# Mutating a Minibinder Against a Helix-Turn-Helix Protein

The target was a helix-turn-helix protein from Actinomycetes, possibly represented here by a single domain.

Target sequence: MTWKKLDQIRRENPVTDEEEYGQAYAEASLAFELARLVYGLRTQAGLTQTELARRMGTTQSSVARWESGGSLPTIDLLDRLGRAVDVRLELVASHHDPTSSKDSPSCAVAFGAR

Starting binder sequence: GKESIYIPDPKNLTDKDVEEAIKQIKKLPEEDREENSIDLLILIKQLKKQGKKFDYKFFPIFQ

The predicted pose of the binder on its target:
């Protein structure tokens, strides 16, 4: 059995198109940020994965998958999560200004618990 | 993070190998788990693009 360190494999195979790698990294990074959100909201509410799944009308394995970063939750799913744990969520669109310490807000949509 | 998990040759990676990789990640210090999970996810996406099929359920970000 031939095993190599994962970081060695990544470094030895940089031939992945730079744009494609950047997109894959961005998608994976976003999945982990959302996974952290799902995990944090569930644990702050004191719920098991099974209990959260029941409130959301889904399976324990689906909750585990979102909390592991294995897939991106949909906006519908985040809405149901917010309702299940009584948390108000907002999507905020702002213009990014790298010369400022804050972005210029433009619009927001509230969902989840209201 | 300095610790990295081990996987077999990516050309022959199976669902069982992915499950073992996830078990390795869960044993890492918390500071090393995110980077290894991202790298594993990227590798799996590259293999899926090459035609490989995986039926994995989750990656271990948190315990």
């Amino acid at each position: 059995m031939t095993w190599k360190k994962l970081d060695q494999i990544r470094r030895e195979n940089p031939v992945t198109d730079e744009e494609e790698y950047g997109q894959a990294y961005a998608e994976a990074s976003l999945a982990f940020e959302l996974a952290r959100l799902v995990y944090g909201l569930r644990t702050q509410a004191g719920l098991t994965q099974t209990e959260l799944a029941r409130r959301m009308g889904t399976t324990q394995s689906s909750v585990a998958r979102w909390e592991s970063g294995g897939s991106l939750p949909t906006i519908d799913l985040l809405d149901r999560l917010g309702r299940a744990v009584d948390v108000r969520l907002e999507l905020v669109a702002s213009h990014h200004d790298p010369t400022s310490s804050k972005d210029s807000p433009s619009c927001a949509v509230a969902f989840g618990a209201r | 993070g300095k610790e990295s998990i081990y996987i077999p040759d990516p050309k022959n990676l199976t669902d069982k190998d992915v499950e073992e990789a996830i078990k390795q990640i869960k044993k890492l210090p918390e500071e090393d788990r995110e980077e290894n999970s991202i790298d594993l996810l990227i590798l799996i996406k590259q293999l899926k693009k090459q035609g490989k099929k995986f039926d994995y359920k989750f990656f271990p970000i948190f315990q």

All structures and binding effects described here came from prediction, and none was measured.

## Mutant 1

With binder Ile7 changed to Leu, Glu34 to Lys and Leu41 to Gln, the predicted hold on the target was weaker. Position 7 lay in the N-terminal loop, and positions 34 and 41 in the second helix. Neither the start nor the mutant could be placed reliably on the target, so no contact accounted for the difference. The starting sequence remained the working design, the best so far and the parent of the next mutant.

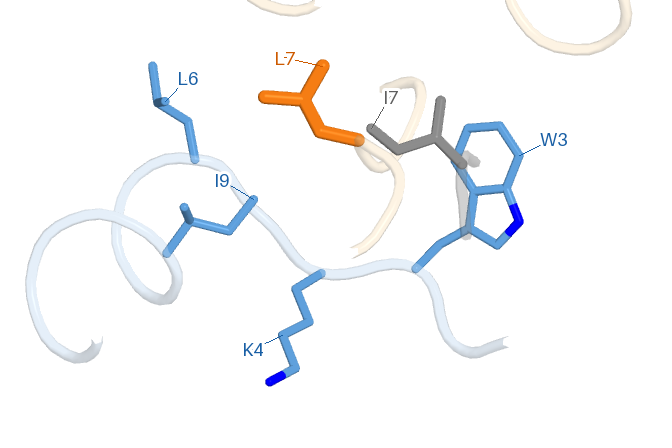
Ile7 to Leu near target Trp3, Lys4, Leu6 and Ile9, with the old binder laid onto the new pose, the old side chain gray, the new one orange and target residues blue. Only one of the repeated predictions is pictured each time, with dashes for its possible hydrogen bonds; the text goes by what most predictions agree on, which may be fewer bonds.

## Mutant 2

Binder Pro8 was changed to Tyr and Leu40 to Tyr, and the predicted outcome was a decline in binding. The mutations put large aromatic rings into the N-terminal loop and second helix, and removed proline's restraint on the backbone. The binding position stayed uncertain, and both were discarded.

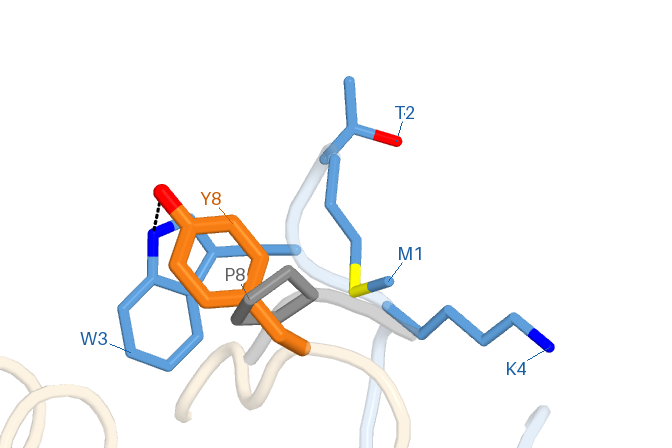
Pro8 to Tyr, with target Met1, Thr2, Trp3 and Lys4.

## Mutant 3

When the binder took on Leu41 to Glu and Lys57 to Arg, the predicted result was a loss of binding. One mutation added negative charge to the second helix, while the other preserved positive charge in the C-terminal loop. With no dependable model of the complex, the cause was unclear, and neither was kept.

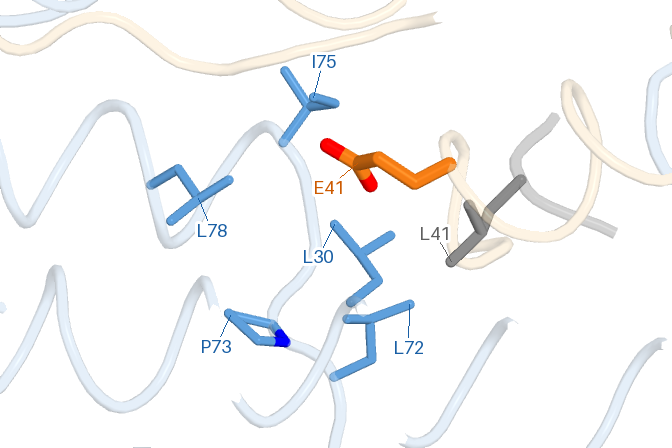
Leu41 to Glu, with the old binder laid onto the new pose near target Leu30, Leu72, Pro73, Ile75 and Leu78.

## Mutant 4

In the mutant combining binder Ile5 to Glu, Tyr56 to Leu and Phe59 to Ala, the modelled hold was weaker. All three were loop positions, and together they gave up considerable nonpolar surface, including two aromatic rings. That may have mattered, but the placement was too uncertain to tell. The working design was unchanged.

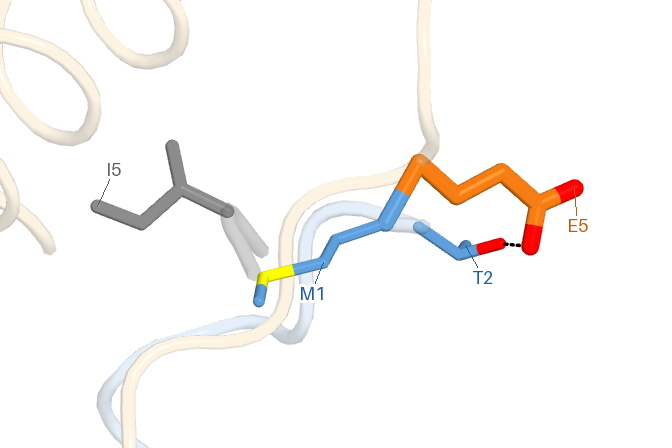
Ile5 to Glu, with the old binder laid onto the new pose near target Met1 and Thr2.

## Mutant 5

Binder Leu41 was changed to Phe and Lys57 to Gln, with essentially no change in predicted binding. A larger hydrophobic residue in the helix and a neutral one in the C-terminal loop still left the binder without a settled position. The mutations were not carried forward.

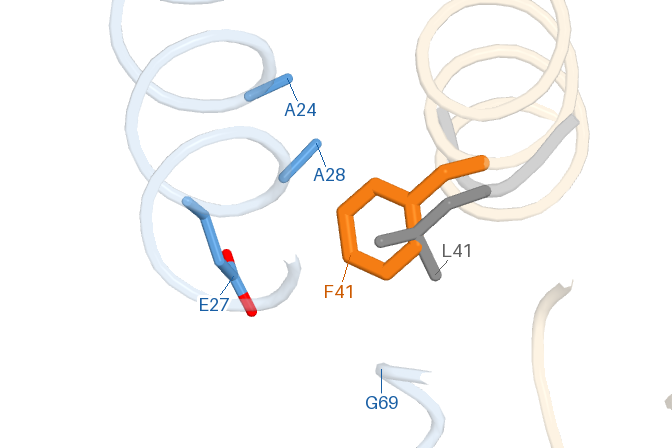
Leu41 to Phe, with target Ala24, Glu27, Ala28 and Gly69.

## Mutant 6

Giving the binder Leu40 to Lys and Phe62 to Leu brought a predicted loss of binding. The second helix traded a hydrophobic side chain for a charged one, and the C-terminal loop lost a ring. Again there were no trustworthy contacts to compare, and the starting sequence was retained.

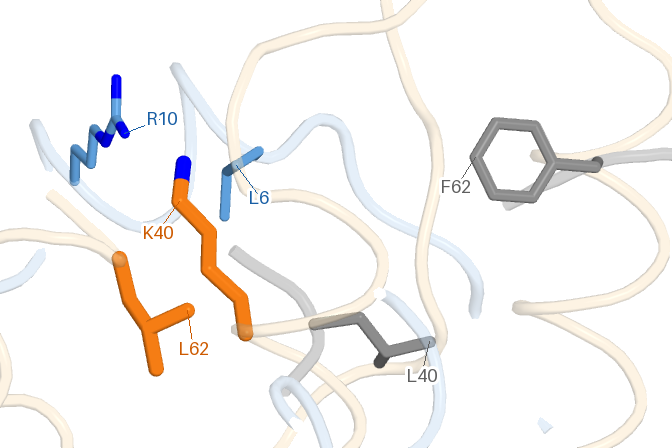
Phe62 to Leu and Leu40 to Lys, with the old binder laid onto the new pose near target Leu6 and Arg10.

## Mutant 7

In the mutant with binder Ile7 to Leu and Glu34 to Lys, the predicted hold was stronger. A defined complex now emerged. Leu7 lay against target Ile9, and its backbone hydrogen-bonded to that of target Lys4. Lys34 rested on target Phe32 and formed a salt bridge with target Glu33.

Lysine suited this spot, offering a nonpolar stem to the ring and a positive tip to the acid, which the original glutamate would probably have repelled. The two mutations nevertheless shared the credit. Mutant 1 had differed only by also carrying Leu41 to Gln, so that mutation was unfavorable in this background. Mutant 7 became the working design.

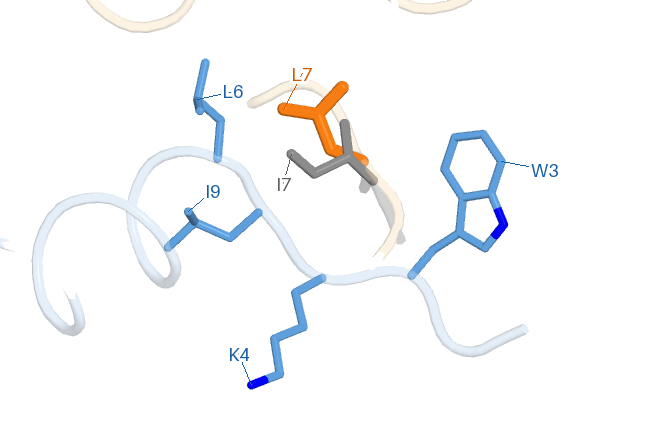
Ile7 to Leu, with target Trp3, Lys4, Leu6 and Ile9.

## Mutant 8

Binder Pro8 was changed to Tyr, Phe59 to Tyr and Phe62 to Glu, and predicted binding declined. In the working design, Pro8 had nestled against target Met1 and Trp3, Phe59 had only grazed target Ser68, and Phe62 had lain among target Phe32, Arg36 and Tyr39. The mutant could no longer be positioned reliably. Putting a charge in place of a ring with aromatic neighbors was a plausible cause, as was losing the proline. All three mutations were dropped.

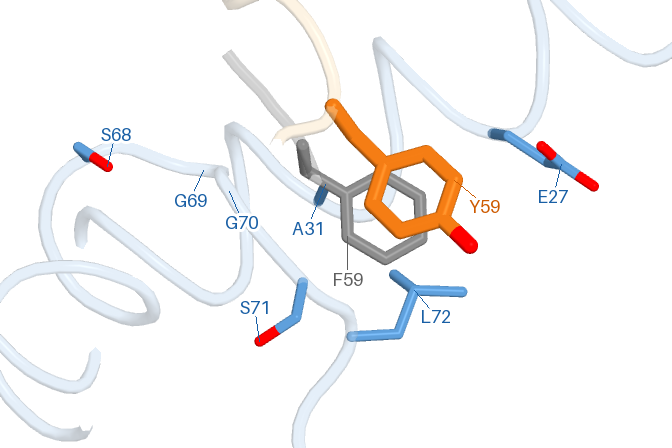
Phe59 to Tyr, with target Glu27, Ala31 and Ser68 through Leu72.

## Mutant 9

When the binder took on Leu40 to Ser and Lys49 to Met, the expected result was weaker binding. Both sat in the second helix, where Leu40 had brushed target Leu6 and Lys49 had formed a salt bridge with target Glu20. The mutant had no well-defined placement. Uncharged methionine could not supply that bridge, and serine may have made the helix less stable. The working design stood.

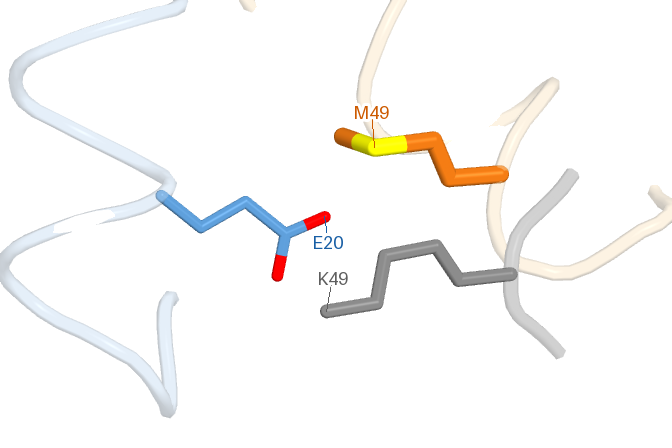
Lys49 to Met, with target Glu20.

## Mutant 10

With binder Lys34 changed to Arg, Glu35 to Gln and Leu41 to Gln, the predicted hold was much stronger. Arg34 preserved the contact with target Phe32 and the salt bridge to Glu33, and added a hydrogen bond to target Ser29. Glu35 had lacked a lasting partner, whereas Gln35 hydrogen-bonded to target Tyr25. Position 41 exchanged a faint contact with target Ala28 for packing against Gly69. Elsewhere, binder Arg33 met target Phe32, and binder Phe58 reached target Ala64 and Arg65.

Removing a negative charge near an acidic stretch of target helix may have helped, although no mutation was tested alone. Gln41, unfavorable earlier, was at least tolerated with these new neighbors. This mutant became the working design.

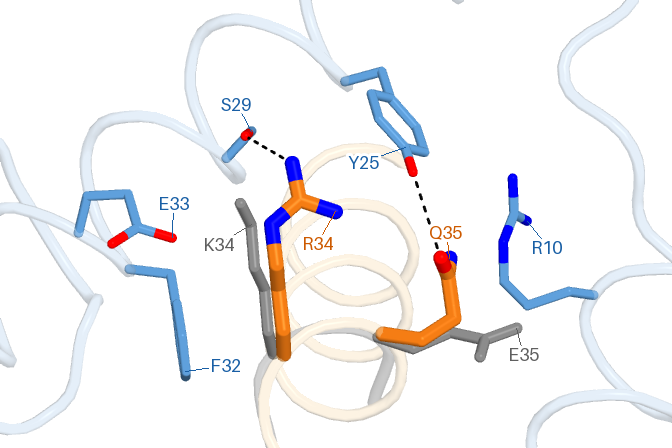
Lys34 to Arg and Glu35 to Gln, with target Arg10, Tyr25, Ser29, Phe32 and Glu33.

## Mutant 11

Binder Ile5 was changed to Lys and Tyr6 to Met, and the outcome was a steep decline in predicted binding. Ile5 had lain against target Leu6, their backbones hydrogen-bonded, and Tyr6 had rested on target Lys5. Both replacements touched target Trp3 instead. Binder Leu7 gained contact with target Leu6, but binder Ser4 lost its contact with target Lys5 and its hydrogen bonds to the backbone of target Leu6 and Asp7. The loop had apparently slipped along the target's N-terminal segment, spoiling the pairing. Neither mutation was kept.

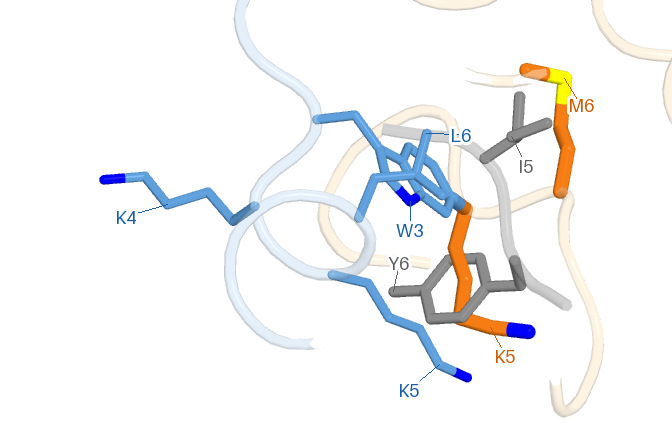
Ile5 to Lys and Tyr6 to Met, with target Trp3, Lys4, Lys5 and Leu6.

## Mutant 12

Introducing Leu43 to Ile and Phe58 to Arg into the binder produced a predicted loss of binding. Leu43, in the second helix, had fitted against target Ile9, but isoleucine only skimmed target Leu6 and Ile9. Arg58 kept the phenylalanine's contacts with target Ala64, Arg65 and Ser68, while bringing a positive charge close to Arg65. Looser packing and charge repulsion were both reasonable explanations, and the mutant was set aside.

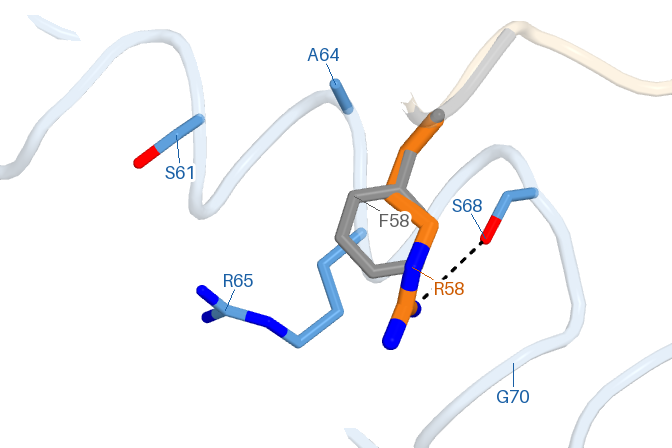
Phe58 to Arg, with target Ser61, Ala64, Arg65, Ser68 and Gly70.

## Mutant 13

In the mutant with binder Arg34 to Lys and Phe58 to Ala, the modelled hold was stronger. Lys34 retained the hydrogen bond to target Ser29, the salt bridge to Glu33 and the contact with Phe32, and also fitted snugly against Ser29 and Glu33. Ala58 gave up target Ser68 but still met Ala64 and Arg65.

Farther along the loop, binder Pro60 gained contact with target Gln49, and the backbone of binder Gln63 hydrogen-bonded to target Tyr39. The smaller residue may have let the loop settle better, though its effect could not be separated from the lysine's. Both mutations entered the working design.

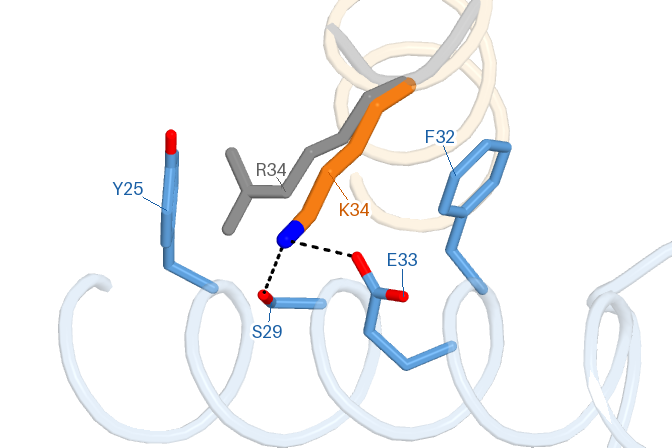
Arg34 to Lys, with target Tyr25, Ser29, Phe32 and Glu33.

## Mutant 14

Binder Ile42 was changed to Phe and Ile61 to Leu, and predicted binding fell sharply. Ile42 had sat among target Tyr21, Ala24 and Tyr25, whereas phenylalanine lost Tyr25 and reached Val15. Leu61 preserved the contacts with target Phe32 and Ser68 and the backbone hydrogen bond to Glu67.

Binder Asp39 gained a salt bridge to target Arg10, but binder Gln46 lost its hydrogen bond to that residue. Binder Leu43 also parted from target Ile9, and binder Tyr6 from target Lys4. These shifts suggested that the bulkier ring had displaced the helix, though Leu61 could not be cleared. Both mutations were rejected.

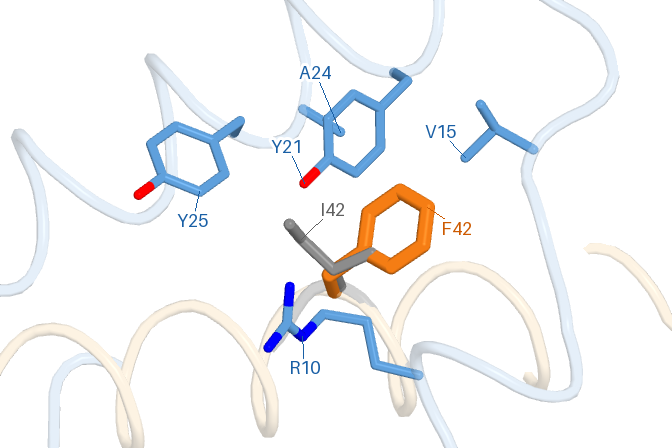
Ile42 to Phe, with target Arg10, Val15, Tyr21, Ala24 and Tyr25.

## Mutant 15

When the binder took on Tyr6 to Leu, Leu40 to Phe and Leu43 to Phe, the predicted result was a large loss of binding. Position 6 kept target Lys5 but exchanged Lys4 for Trp3. Both phenylalanines pressed against target Leu6, which Leu40 had only brushed, and Phe43 retained target Ile9.

Binder Gln41 traded its packing against target Gly69 for a hydrogen bond to that residue's backbone and contact with target Ala28, and binder Lys49 nestled against target Glu20. Meanwhile, binder Ala58 lost target Ala64 and binder Pro60 lost target Tyr39. The added bulk may have unseated the distant C-terminal loop, but the contacts identified no single cause. The working design was retained.

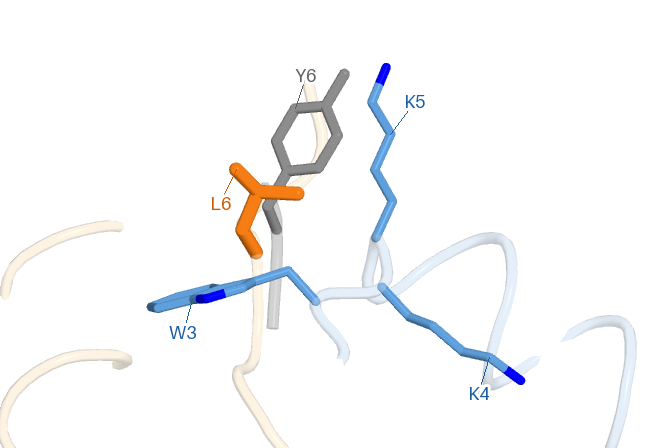
Tyr6 to Leu, with target Trp3, Lys4 and Lys5.

## Mutant 16

With binder Ile38 changed to Gly and Leu40 to Arg, the predicted hold was far weaker. Ile38 had filled the space beside target Tyr25, Ala28 and Ser29, while Leu40 had made only glancing contact with target Leu6. No reliable binding position survived. Glycine removed the packing side chain and tends to destabilize helices, making it a likely culprit, although the new charge may have contributed. Neither mutation was adopted.

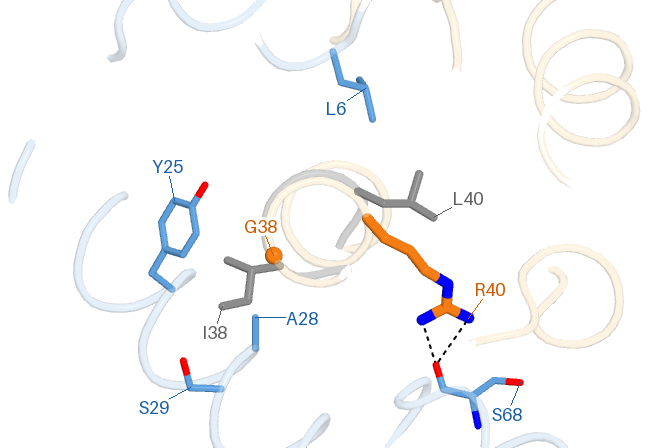
Ile38 to Gly and Leu40 to Arg, with target Leu6, Tyr25, Ala28, Ser29 and Ser68.

## Mutant 17

Binder Gln35 was changed to Thr and Phe62 to Val, and the outcome was a marked decline in predicted binding. Gln35 had hydrogen-bonded to target Tyr25, and Phe62 had lain among target Phe32, Ala35, Arg36 and Tyr39. Neither replacement held any steady contact, probably because both were too short. Binder Lys34 also lost its hydrogen bond to target Ser29 and its close fit against Ser29 and Glu33, while binder Gln41 picked up target Ala28. The mutant was discarded.

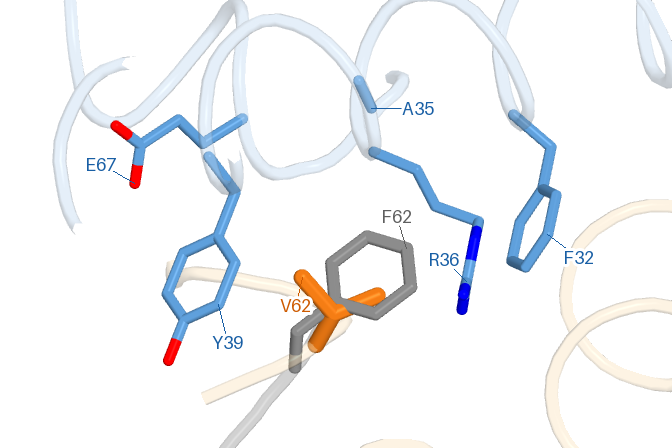
Phe62 to Val, with target Phe32, Ala35, Arg36, Tyr39 and Glu67.

## Mutant 18

Giving the binder Tyr6 to Ile and Ile38 to Tyr led to a severe predicted loss of binding. Tyr6 had lain along target Lys4 and Lys5, and Ile38 against target Tyr25, Ala28 and Ser29. The mutant could not be placed with any certainty. Taken with Mutant 16, this suggested that position 38 needed a medium-sized side chain, with tyrosine too large and glycine too small. Losing the ring at position 6 may also have mattered. The working design stayed as it was.

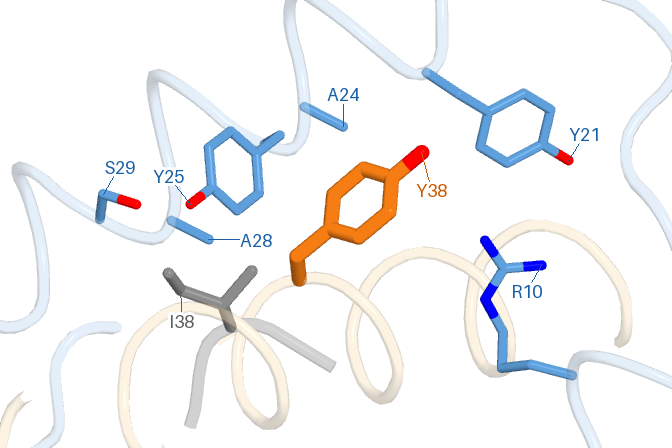
Ile38 to Tyr, with target Arg10, Tyr21, Ala24, Tyr25, Ala28 and Ser29.

## What the Target Wanted from a Binder

The best design was Mutant 13, which differed from the start by Ile7 to Leu, Glu34 to Lys, Glu35 to Gln, Leu41 to Gln and Phe58 to Ala. Its interface was confidently modelled, and its predicted binding was far better than that of the start.

Final binder sequence: GKESIYLPDPKNLTDKDVEEAIKQIKKLPEEDRKQNSIDLQILIKQLKKQGKKFDYKAFPIFQ

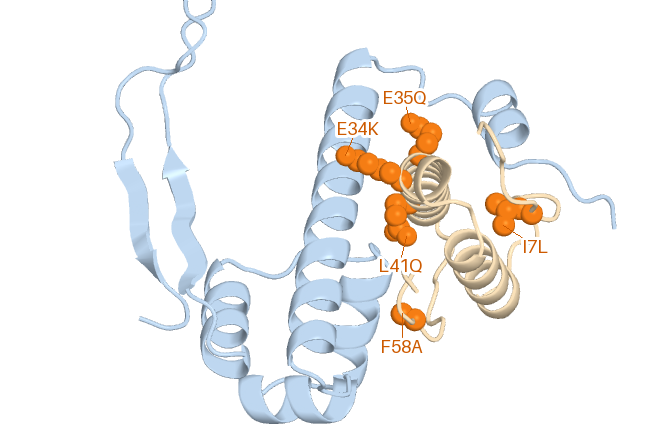
The whole final complex, with the target pale blue, the binder pale orange and the side chains that differ from the start as orange spheres.

Because mutations came in groups, the preferences at single positions remained inferences. In the binder's second helix, the predictions favored medium-sized aliphatic residues: Ile38 and Ile42 against the target surface running from Tyr21 to Ser29, and Leu43 against target Ile9. Around these they favored long polar side chains, with a positive residue at 34 for target Glu33, Gln35 for target Tyr25 and Gln46 for target Arg10. Binder Glu30, Lys45 and Lys49 formed salt bridges with target Arg36, Glu27 and Glu20, respectively.

In the binder's N-terminal loop, the predictions favored keeping Ser4, Ile5, Tyr6, Leu7 and Pro8, which fitted the target's N-terminal segment through backbone hydrogen bonds and side-chain packing. In the C-terminal loop, they favored a small, neutral residue at 58 beside target Arg65 and an aromatic ring at 62 among target Phe32, Arg36 and Tyr39. Binder Tyr56, Pro60 and Ile61 completed that grip.

The changes to avoid, on these predictions, were aromatic bulk at binder positions 38, 42 and 43, glycine at 38, replacement of Tyr6, Leu40 or Phe62, and charges placed beside like charges on the target.